Student: The target is the ubiquitin-like domain-containing protein from Coccomyxa.

Target sequence: MQASEDAGNKWVYVKVKRKKSTFFLHIDLTETILEVKAKLQDLIQKDPKEMKLFREGAELQDSLTLADSKVENGDTLALTFALLDEPNSFEEIDITPHDGVGEE

Starting minibinder: SLKRYVKIFLRLLDFDVKRILRIFKEKGSLIAIAENSKGRIITFRMTPSKDGKILRVHARYSNGDEYDVIVLAEDPPFKSVNKVIQEALQ

Co-folded model of the target and the binder:
């Protein structure tokens, strides 16, 4: 067993996916969902209020940690953005696999 | 070898890569031409940021589909990948 867990911190790899984009992050499980959104804000220049993250179809809450949210190493989280033309509305989850199934 | 290293890295990023056909550099980027298990050709462009904190991977499939991966490269193992990419670029 690697000693990476001896300090009470758990570092995991998380894939955040939306459509054809993936953000590959190495994150401490004690970070909150809001802190993850802040990292994404720096990468994509979008306000965290305009983001939702999902694990297994369930929306993750900003104030909870990744550990509270039961995120594990290697998990994929879905990312959706707020719709510009509808108050409080967000995209549906949409992740496009990398296998090249785009048949057009 | 560089081909094997890049193949393993791209598979870590969830790409189906059967083999790397060719690798070459193009100003600031390492280009890999690959074939997936379905025979489709994918062109990968791997571009480290100037500060070395981010590695951008762009994939263009022969059918025109495009995918982007942004890797935060400050943390292991991605520090090692970014170092390998940068060394290949000079």
């Amino acid at each position: 067993m690697q000693a990476s867990e001896d300090a009470g911190n758990k570092w995991v790899y998380v894939k955040v996916k939306r459509k054809k984009s993936t953000f590959f992050l190495h994150i401490d499980l004690t970070e909150t969902i809001l802190e993850v959104k802040a990292k994404l804000q720096d990468l994509i220049q979008k306000d965290p209020k305009e983001m939702k993250l999902f694990r297994e179809g369930a929306e993750l809450q900003d104030s909870l940690t990744l550990a509270d949210s039961k995120v594990e190493n290697g998990d994929t989280l879905a990312l959706t953005f707020a719709l510009l033309d509808e108050p409080n509305s967000f995209e549906e989850i949409d992740i496009t696999p990398h296998d090249g199934v785009g048949e057009e | 070898s560089l081909k094997r290293y890049v193949k393993i890295f791209l598979r870590l990023l969830d790409f189906d890569v059967k083999r790397i056909l060719r690798i070459f550099k193009e100003k600031g980027s390492l280009i890999a031409i690959a074939e997936n298990s379905k025979g489709r050709i994918i062109t990968f462009r791997m571009t480290p940021s100037k500060d070395g904190k981010i590695l951008r991977v762009h994939a263009r499939y022969s059918n025109g589909d495009e995918y982007d991966v942004i890797v935060l490269a400050e943390d292991p193992p991605f520090k090692s990948v970014n170092k390998v990419i940068q060394e290949a670029l000079q």

Tutor: All the structures and outcomes we discuss are computed predictions, not laboratory measurements.

Student: What does D68H do? In the binder's fifth strand, D68 forms backbone hydrogen bonds with target K20 and T22.

Tutor: This variant is expected to be a weaker binder, so the starting design remains the baseline. H68 keeps those bonds, but binder D14 loses its salt bridge to target K17. Removing a negative charge near target lysines may be unfavorable.

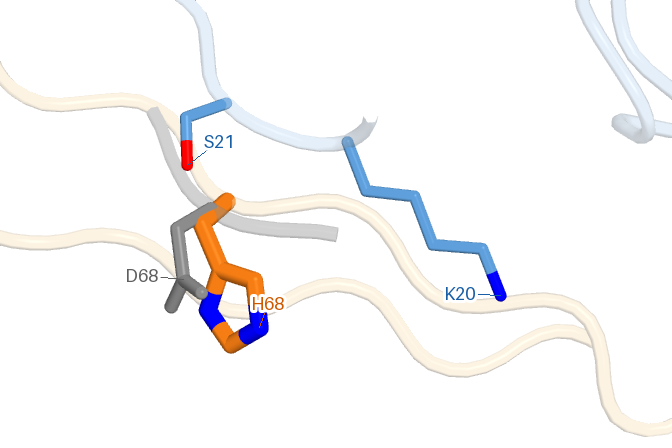
D68H beside target K20 and S21, with the old side chain gray, the new one orange and target residues blue. Each close-up shows one of several predicted models, with close polar atoms joined by dashes; the text counts only contacts that most of the models share.

Student: How about V69H with P76L? Strand residue V69 rests against target T22, while loop residue P76 grazes target Y13 and H26.

Tutor: The pair is predicted to bind more weakly and is dropped. H69 still meets T22 and L76 makes a backbone hydrogen bond to Y13, but binder D14 loses its links to target K17 and H98. Either edit could be responsible.

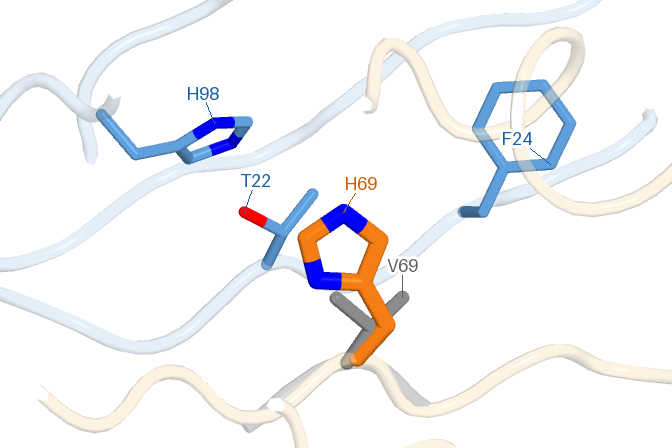
V69H with target T22, F24 and H98.

Student: And I54V, in the fourth strand, where isoleucine leans on the target's helix residue L43?

Tutor: Expected binding is about the same, and I54 stays. The shorter valine hardly reaches L43, suggesting that this contact contributes little.

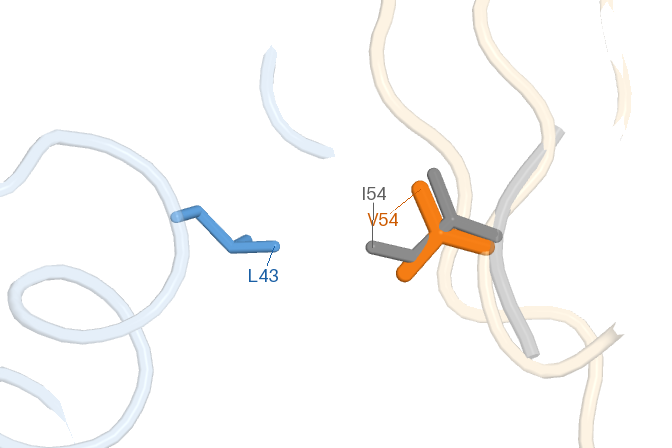
I54V with target L43.

Student: What about E66I with P76K? E66, in the fifth strand, only brushes target K20, and P76 lies lightly against target Y13 and H26.

Tutor: Together they give what should be a weaker binder, so neither is kept. I66 remains marginal, and K76 gains a backbone hydrogen bond to H26. The contacts don't explain the decline, though lost negative charge or loop rigidity might.

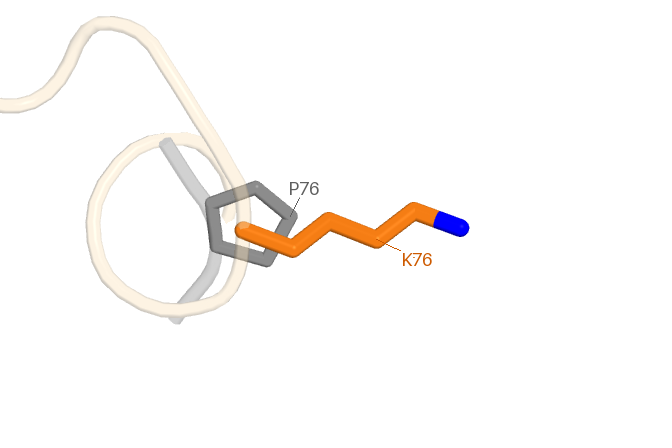
P76K, with no target residue near enough to draw.

Student: What happens with D14E? This loop aspartate forms salt bridges with target K15 and K17 and a backbone hydrogen bond to target H98.

Tutor: It is expected to be a stronger binder and becomes the baseline. E14 keeps all those bonds. Binder V69 gains contact with target F24 as binder L12 loses it, and binder L72 reaches target L43. The longer acid may reach the lysines with less strain.

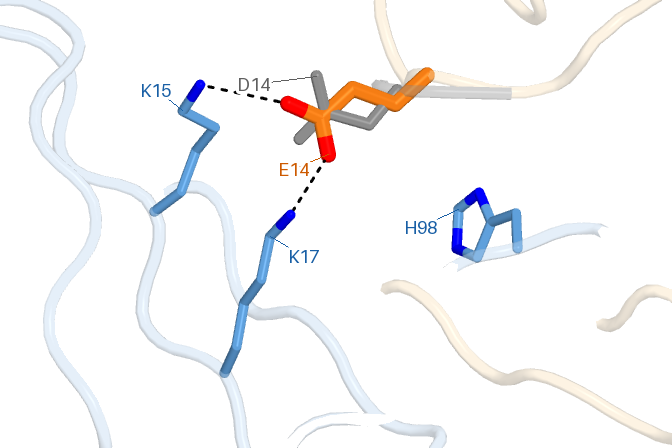
D14E with target K15, K17 and H98.

Student: V69 now touches target T22 and F24. What about V69Y?

Tutor: The prediction is a much weaker binder, and valine stays. Y69 adds packing and a hydrogen bond with target H98, but the E14 bridge to target K17, the D65 bridge to target K20 and the L72 backbone pairing with target F24 all disappear. A ring here probably crowds the interface, which would also fit the histidine variant.

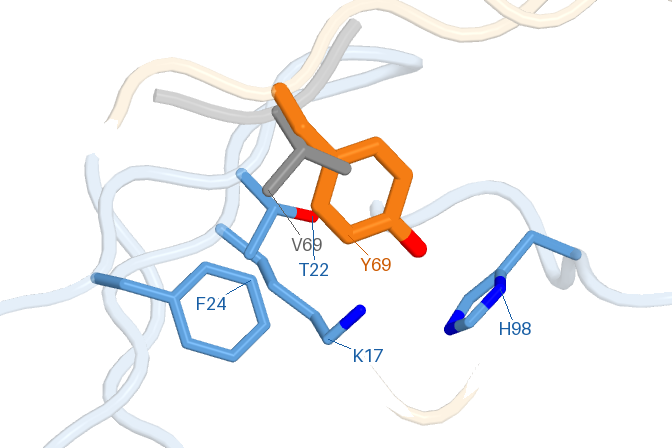
V69Y with target K17, T22, F24 and H98.

Student: And Y67F? This fifth-strand tyrosine nestles against target K20, T96, P97 and H98, and hydrogen-bonds to the backbone of P97.

Tutor: A stronger binder is expected, so Y67F joins the baseline. Phenylalanine retains the packing without the hydrogen bond. Perhaps that bond never repays the cost of stripping water from the hydroxyl.

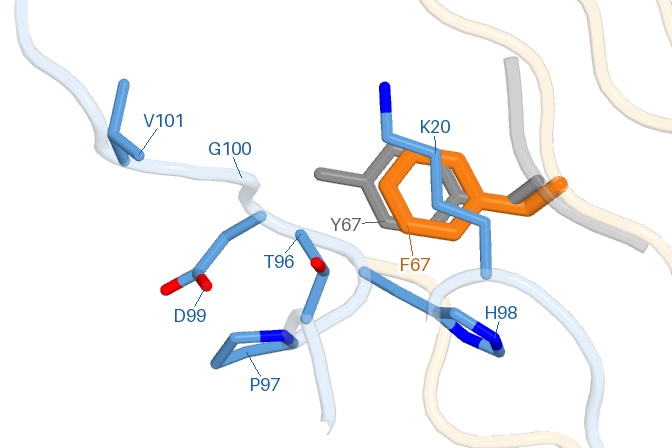
Y67F with target K20 and the stretch from T96 to V101.

Student: How does D65L with E66F fare? In the fifth strand, D65 forms a salt bridge with target K20, which E66 just skims.

Tutor: This variant is expected to be a much weaker binder and is set aside. Both new side chains lie against K20, and L65 also meets target V101, but the bridge is gone. Hydrophobic contact seems a poor substitute for charge here, although the two edits can't be separated.

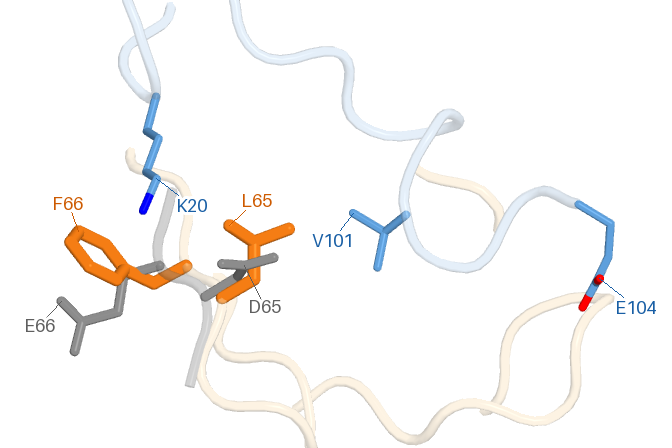
D65L and E66F with target K20, V101 and E104.

Student: What about Q86M, in the second helix, where glutamine has no lasting contact with the target?

Tutor: Predicted binding is essentially unchanged, so Q86 remains. Methionine doesn't engage the target either, which likely explains it.

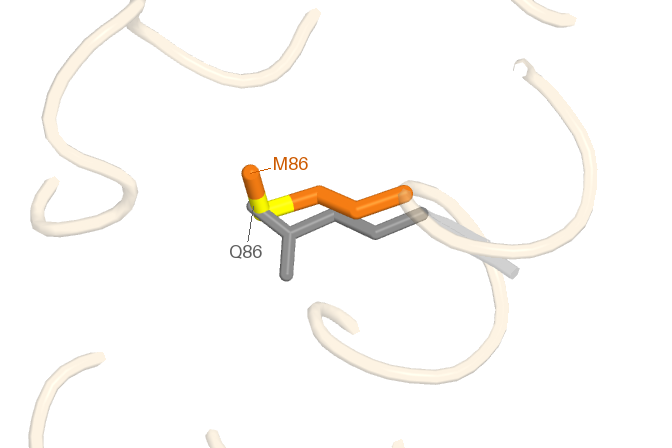
Q86M, with no target residue within drawing range.

Student: And D65G alone, at the aspartate that pairs with target K20?

Tutor: We would expect a weaker binder, and the baseline keeps D65. Glycine only grazes target V101. Binder N63 gains a hydrogen bond to target G102, and F67 reaches V101, apparently without making up for the salt bridge. Glycine may also loosen the strand.

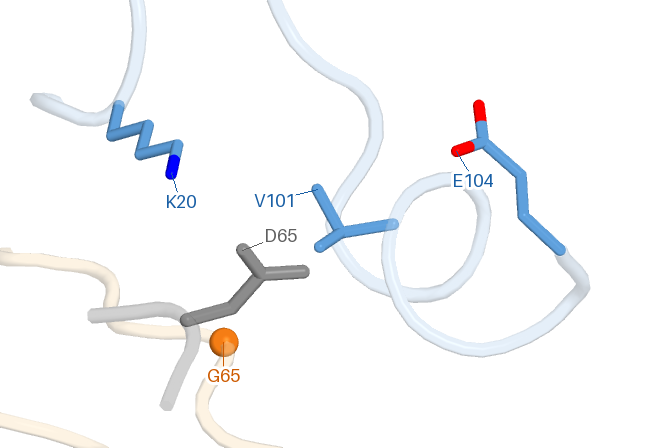
D65G with target K20, V101 and E104.

Student: What does V81I do? V81 sits in the second helix, without persistent target contacts.

Tutor: It is expected to bind about as well as the baseline and isn't adopted. Isoleucine is similar in chemistry and likewise stays clear of the target.

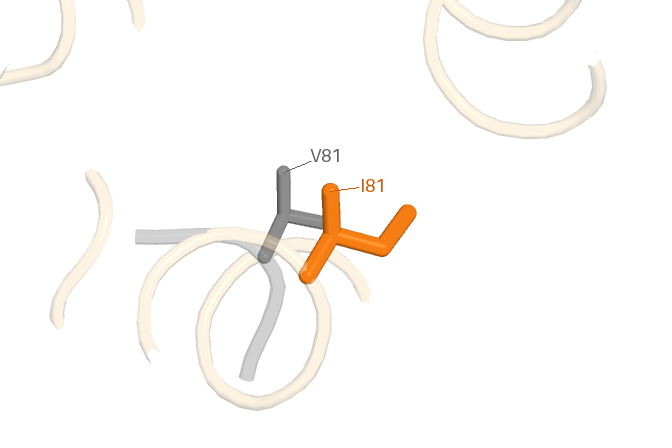
V81I, with no target residue close enough to show.

Student: How about Y61R? This fourth-strand tyrosine lightly touches target H98 and D99.

Tutor: Arginine makes for a weaker predicted binder, so Y61 stays. R61 forms a salt bridge with target E103, but binder E14 loses its bond to target H98, and binder L72 loses its hold on target F24 and L25. The new bridge may favor an arrangement that suits the rest of the interface less well.

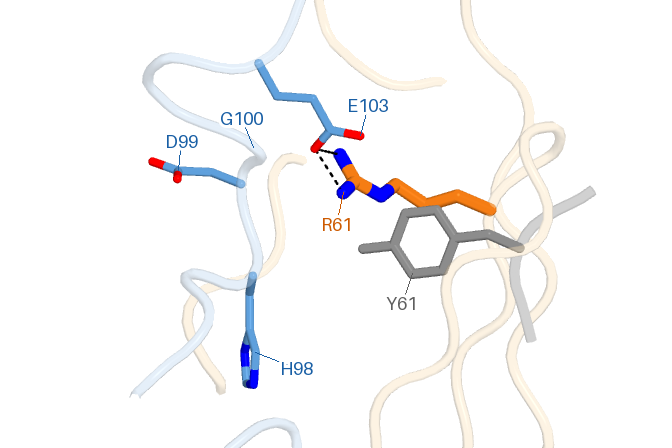
Y61R with target H98, D99, G100 and E103.

Student: What about E14R with V69H? E14 bonds with target K15, K17 and H98, and V69 sits against target T22 and F24.

Tutor: A much weaker binder is expected, and both edits are discarded. R14 loses those bonds and puts positive charge near K15. H69 reaches H98, as tyrosine did, and again the D65 bridge and L72 backbone pairing vanish. Repulsion and crowding probably both contribute.

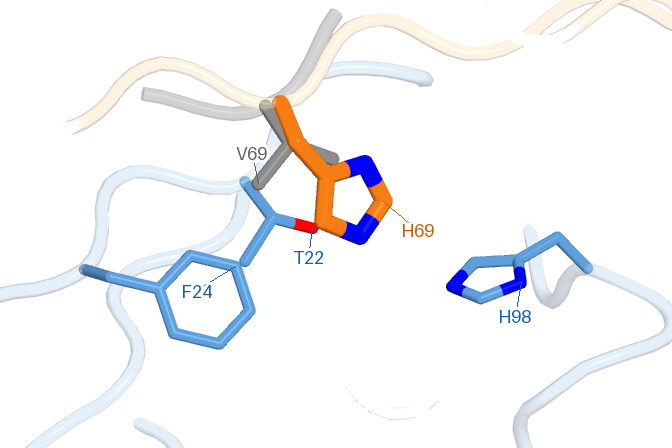
V69H with target T22, F24 and H98.

Student: And F15W with R56N? Loop residue F15 lies against target H98, while R56, in the fourth strand, scarcely reaches target L43.

Tutor: This one is expected to be a weaker binder, leaving the baseline as it is. W15 still meets H98, and N56 has no stable contact. Binder E14 loses its links to target K17 and H98, and D65 its bridge to target K20. The larger ring may displace its neighbors, but neither edit is tested alone.

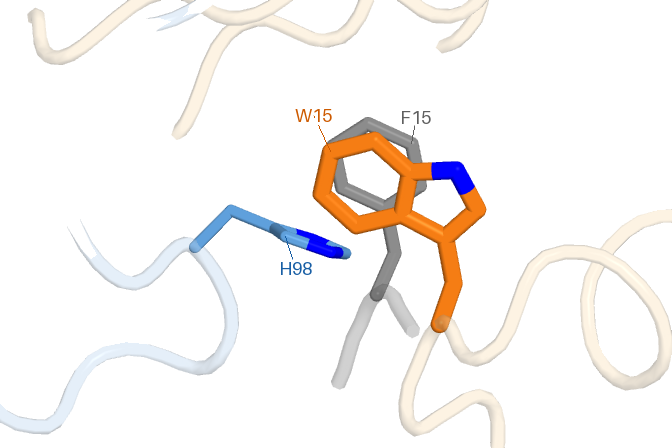
F15W with target H98.

Student: What happens with D65N and F67Y? D65 pairs with target K20, and F67 fits against target K20 and T96 through H98.

Tutor: The models point to a much weaker binder, so neither carries forward. N65 hydrogen-bonds to the backbone of target G100 and E103, and Y67 to that of P97 and G100. Yet the K20 bridge goes, as does E14's bond to H98. Losing the charge at 65 and having the hydroxyl at 67 each look unfavorable in earlier variants, so both may count.

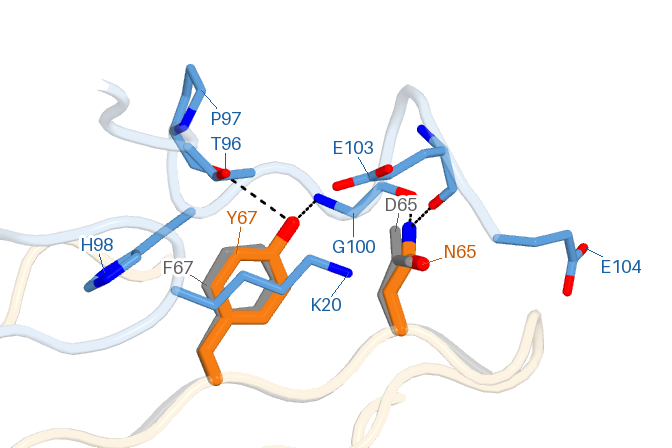
F67Y and D65N with target K20, T96 through H98, G100, E103 and E104.

Student: How about I70A? This fifth-strand residue pairs its backbone with target T22 and F24, and its side chain meets target F23 and L43.

Tutor: It should be neither a stronger nor a weaker binder, and I70 is retained. Alanine keeps the pairing and F23 contact but loses L43. Binder L72 loses its pairing with F24, while binder R56 and D75 gain hydrogen bonds to target L43 and H26. These shifts may cancel, and the large side chain seems dispensable.

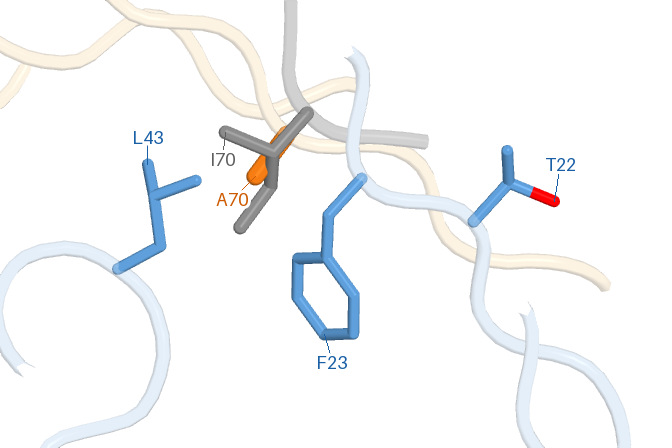
I70A with target T22, F23 and L43.

Student: What about F9L with L72D? F9, in the first helix, has no regular target contact. L72, in the fifth strand, pairs with target F24's backbone and touches target L25 and L43.

Tutor: This variant is expected to be a stronger binder, and both edits enter the baseline. L9 stays away from the target. D72 keeps the pairing, trades L25 and L43 for target H26, and adds a backbone hydrogen bond to target Y13. Binder E14 also settles against F24. A polar residue may suit this spot, but F9L could be helping through the binder's fold.

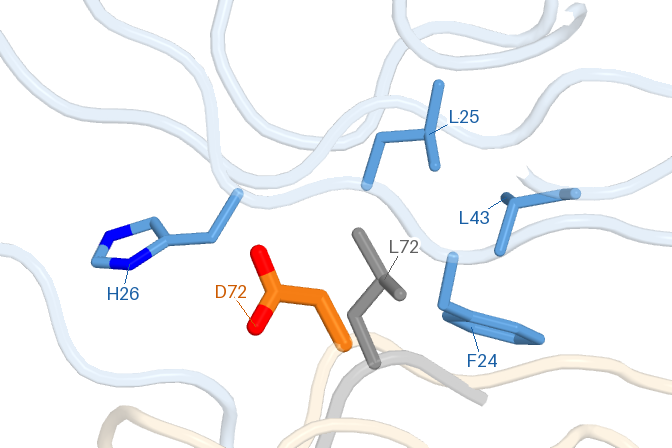
L72D with target F24, L25, H26 and L43.

Student: And F78T? In the second helix, F78 rests on target Y13 and F24.

Tutor: With threonine, the design is expected to be a weaker binder, so F78 stays. T78 only skims target M1 and Y13, and binder V71 and P77 lose contact with F24 and Y13, respectively. A small polar side chain probably can't cover this aromatic patch.

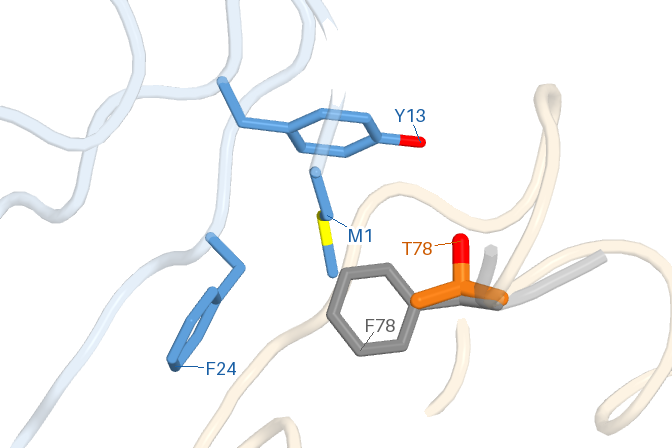
F78T with target M1, Y13 and F24.

Student: Which design comes out best overall?

Tutor: The one carrying F9L, D14E, Y67F and L72D. It is expected to be a much stronger binder than the start, and its interface is modelled with confidence.

Final sequence: SLKRYVKILLRLLEFDVKRILRIFKEKGSLIAIAENSKGRIITFRMTPSKDGKILRVHARYSNGDEFDVIVDAEDPPFKSVNKVIQEALQ

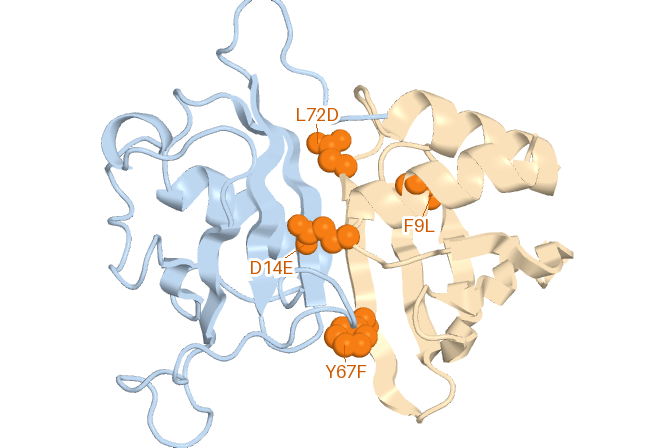
The whole final complex, with the target pale blue, the binder pale orange and side chains that differ from the start as orange spheres.

Student: So what does this target want from a binder?

Tutor: The predictions favor a strand whose backbone, at binder positions 68, 70 and 72, pairs with target K20, T22 and F24. They favor acids facing the target's lysines: glutamate at 14 for K15 and K17, and aspartate at 65 for K20. Aspartate is also preferred to histidine at 68, and appears favorable at 72, though only tested alongside F9L.

They favor phenylalanine at 67 against target T96 through H98, phenylalanine at 78 over target Y13 and F24, and a compact valine at 69. Trimming the side chains that face target L43 changes little, as do the edits at 81 and 86.

The predictions argue against rings at 69, arginine at 14 or 61, a hydroxyl on the ring at 67, and removing the charge at 65. Above all, they disfavor gaining new contacts at the expense of the lysine salt bridges.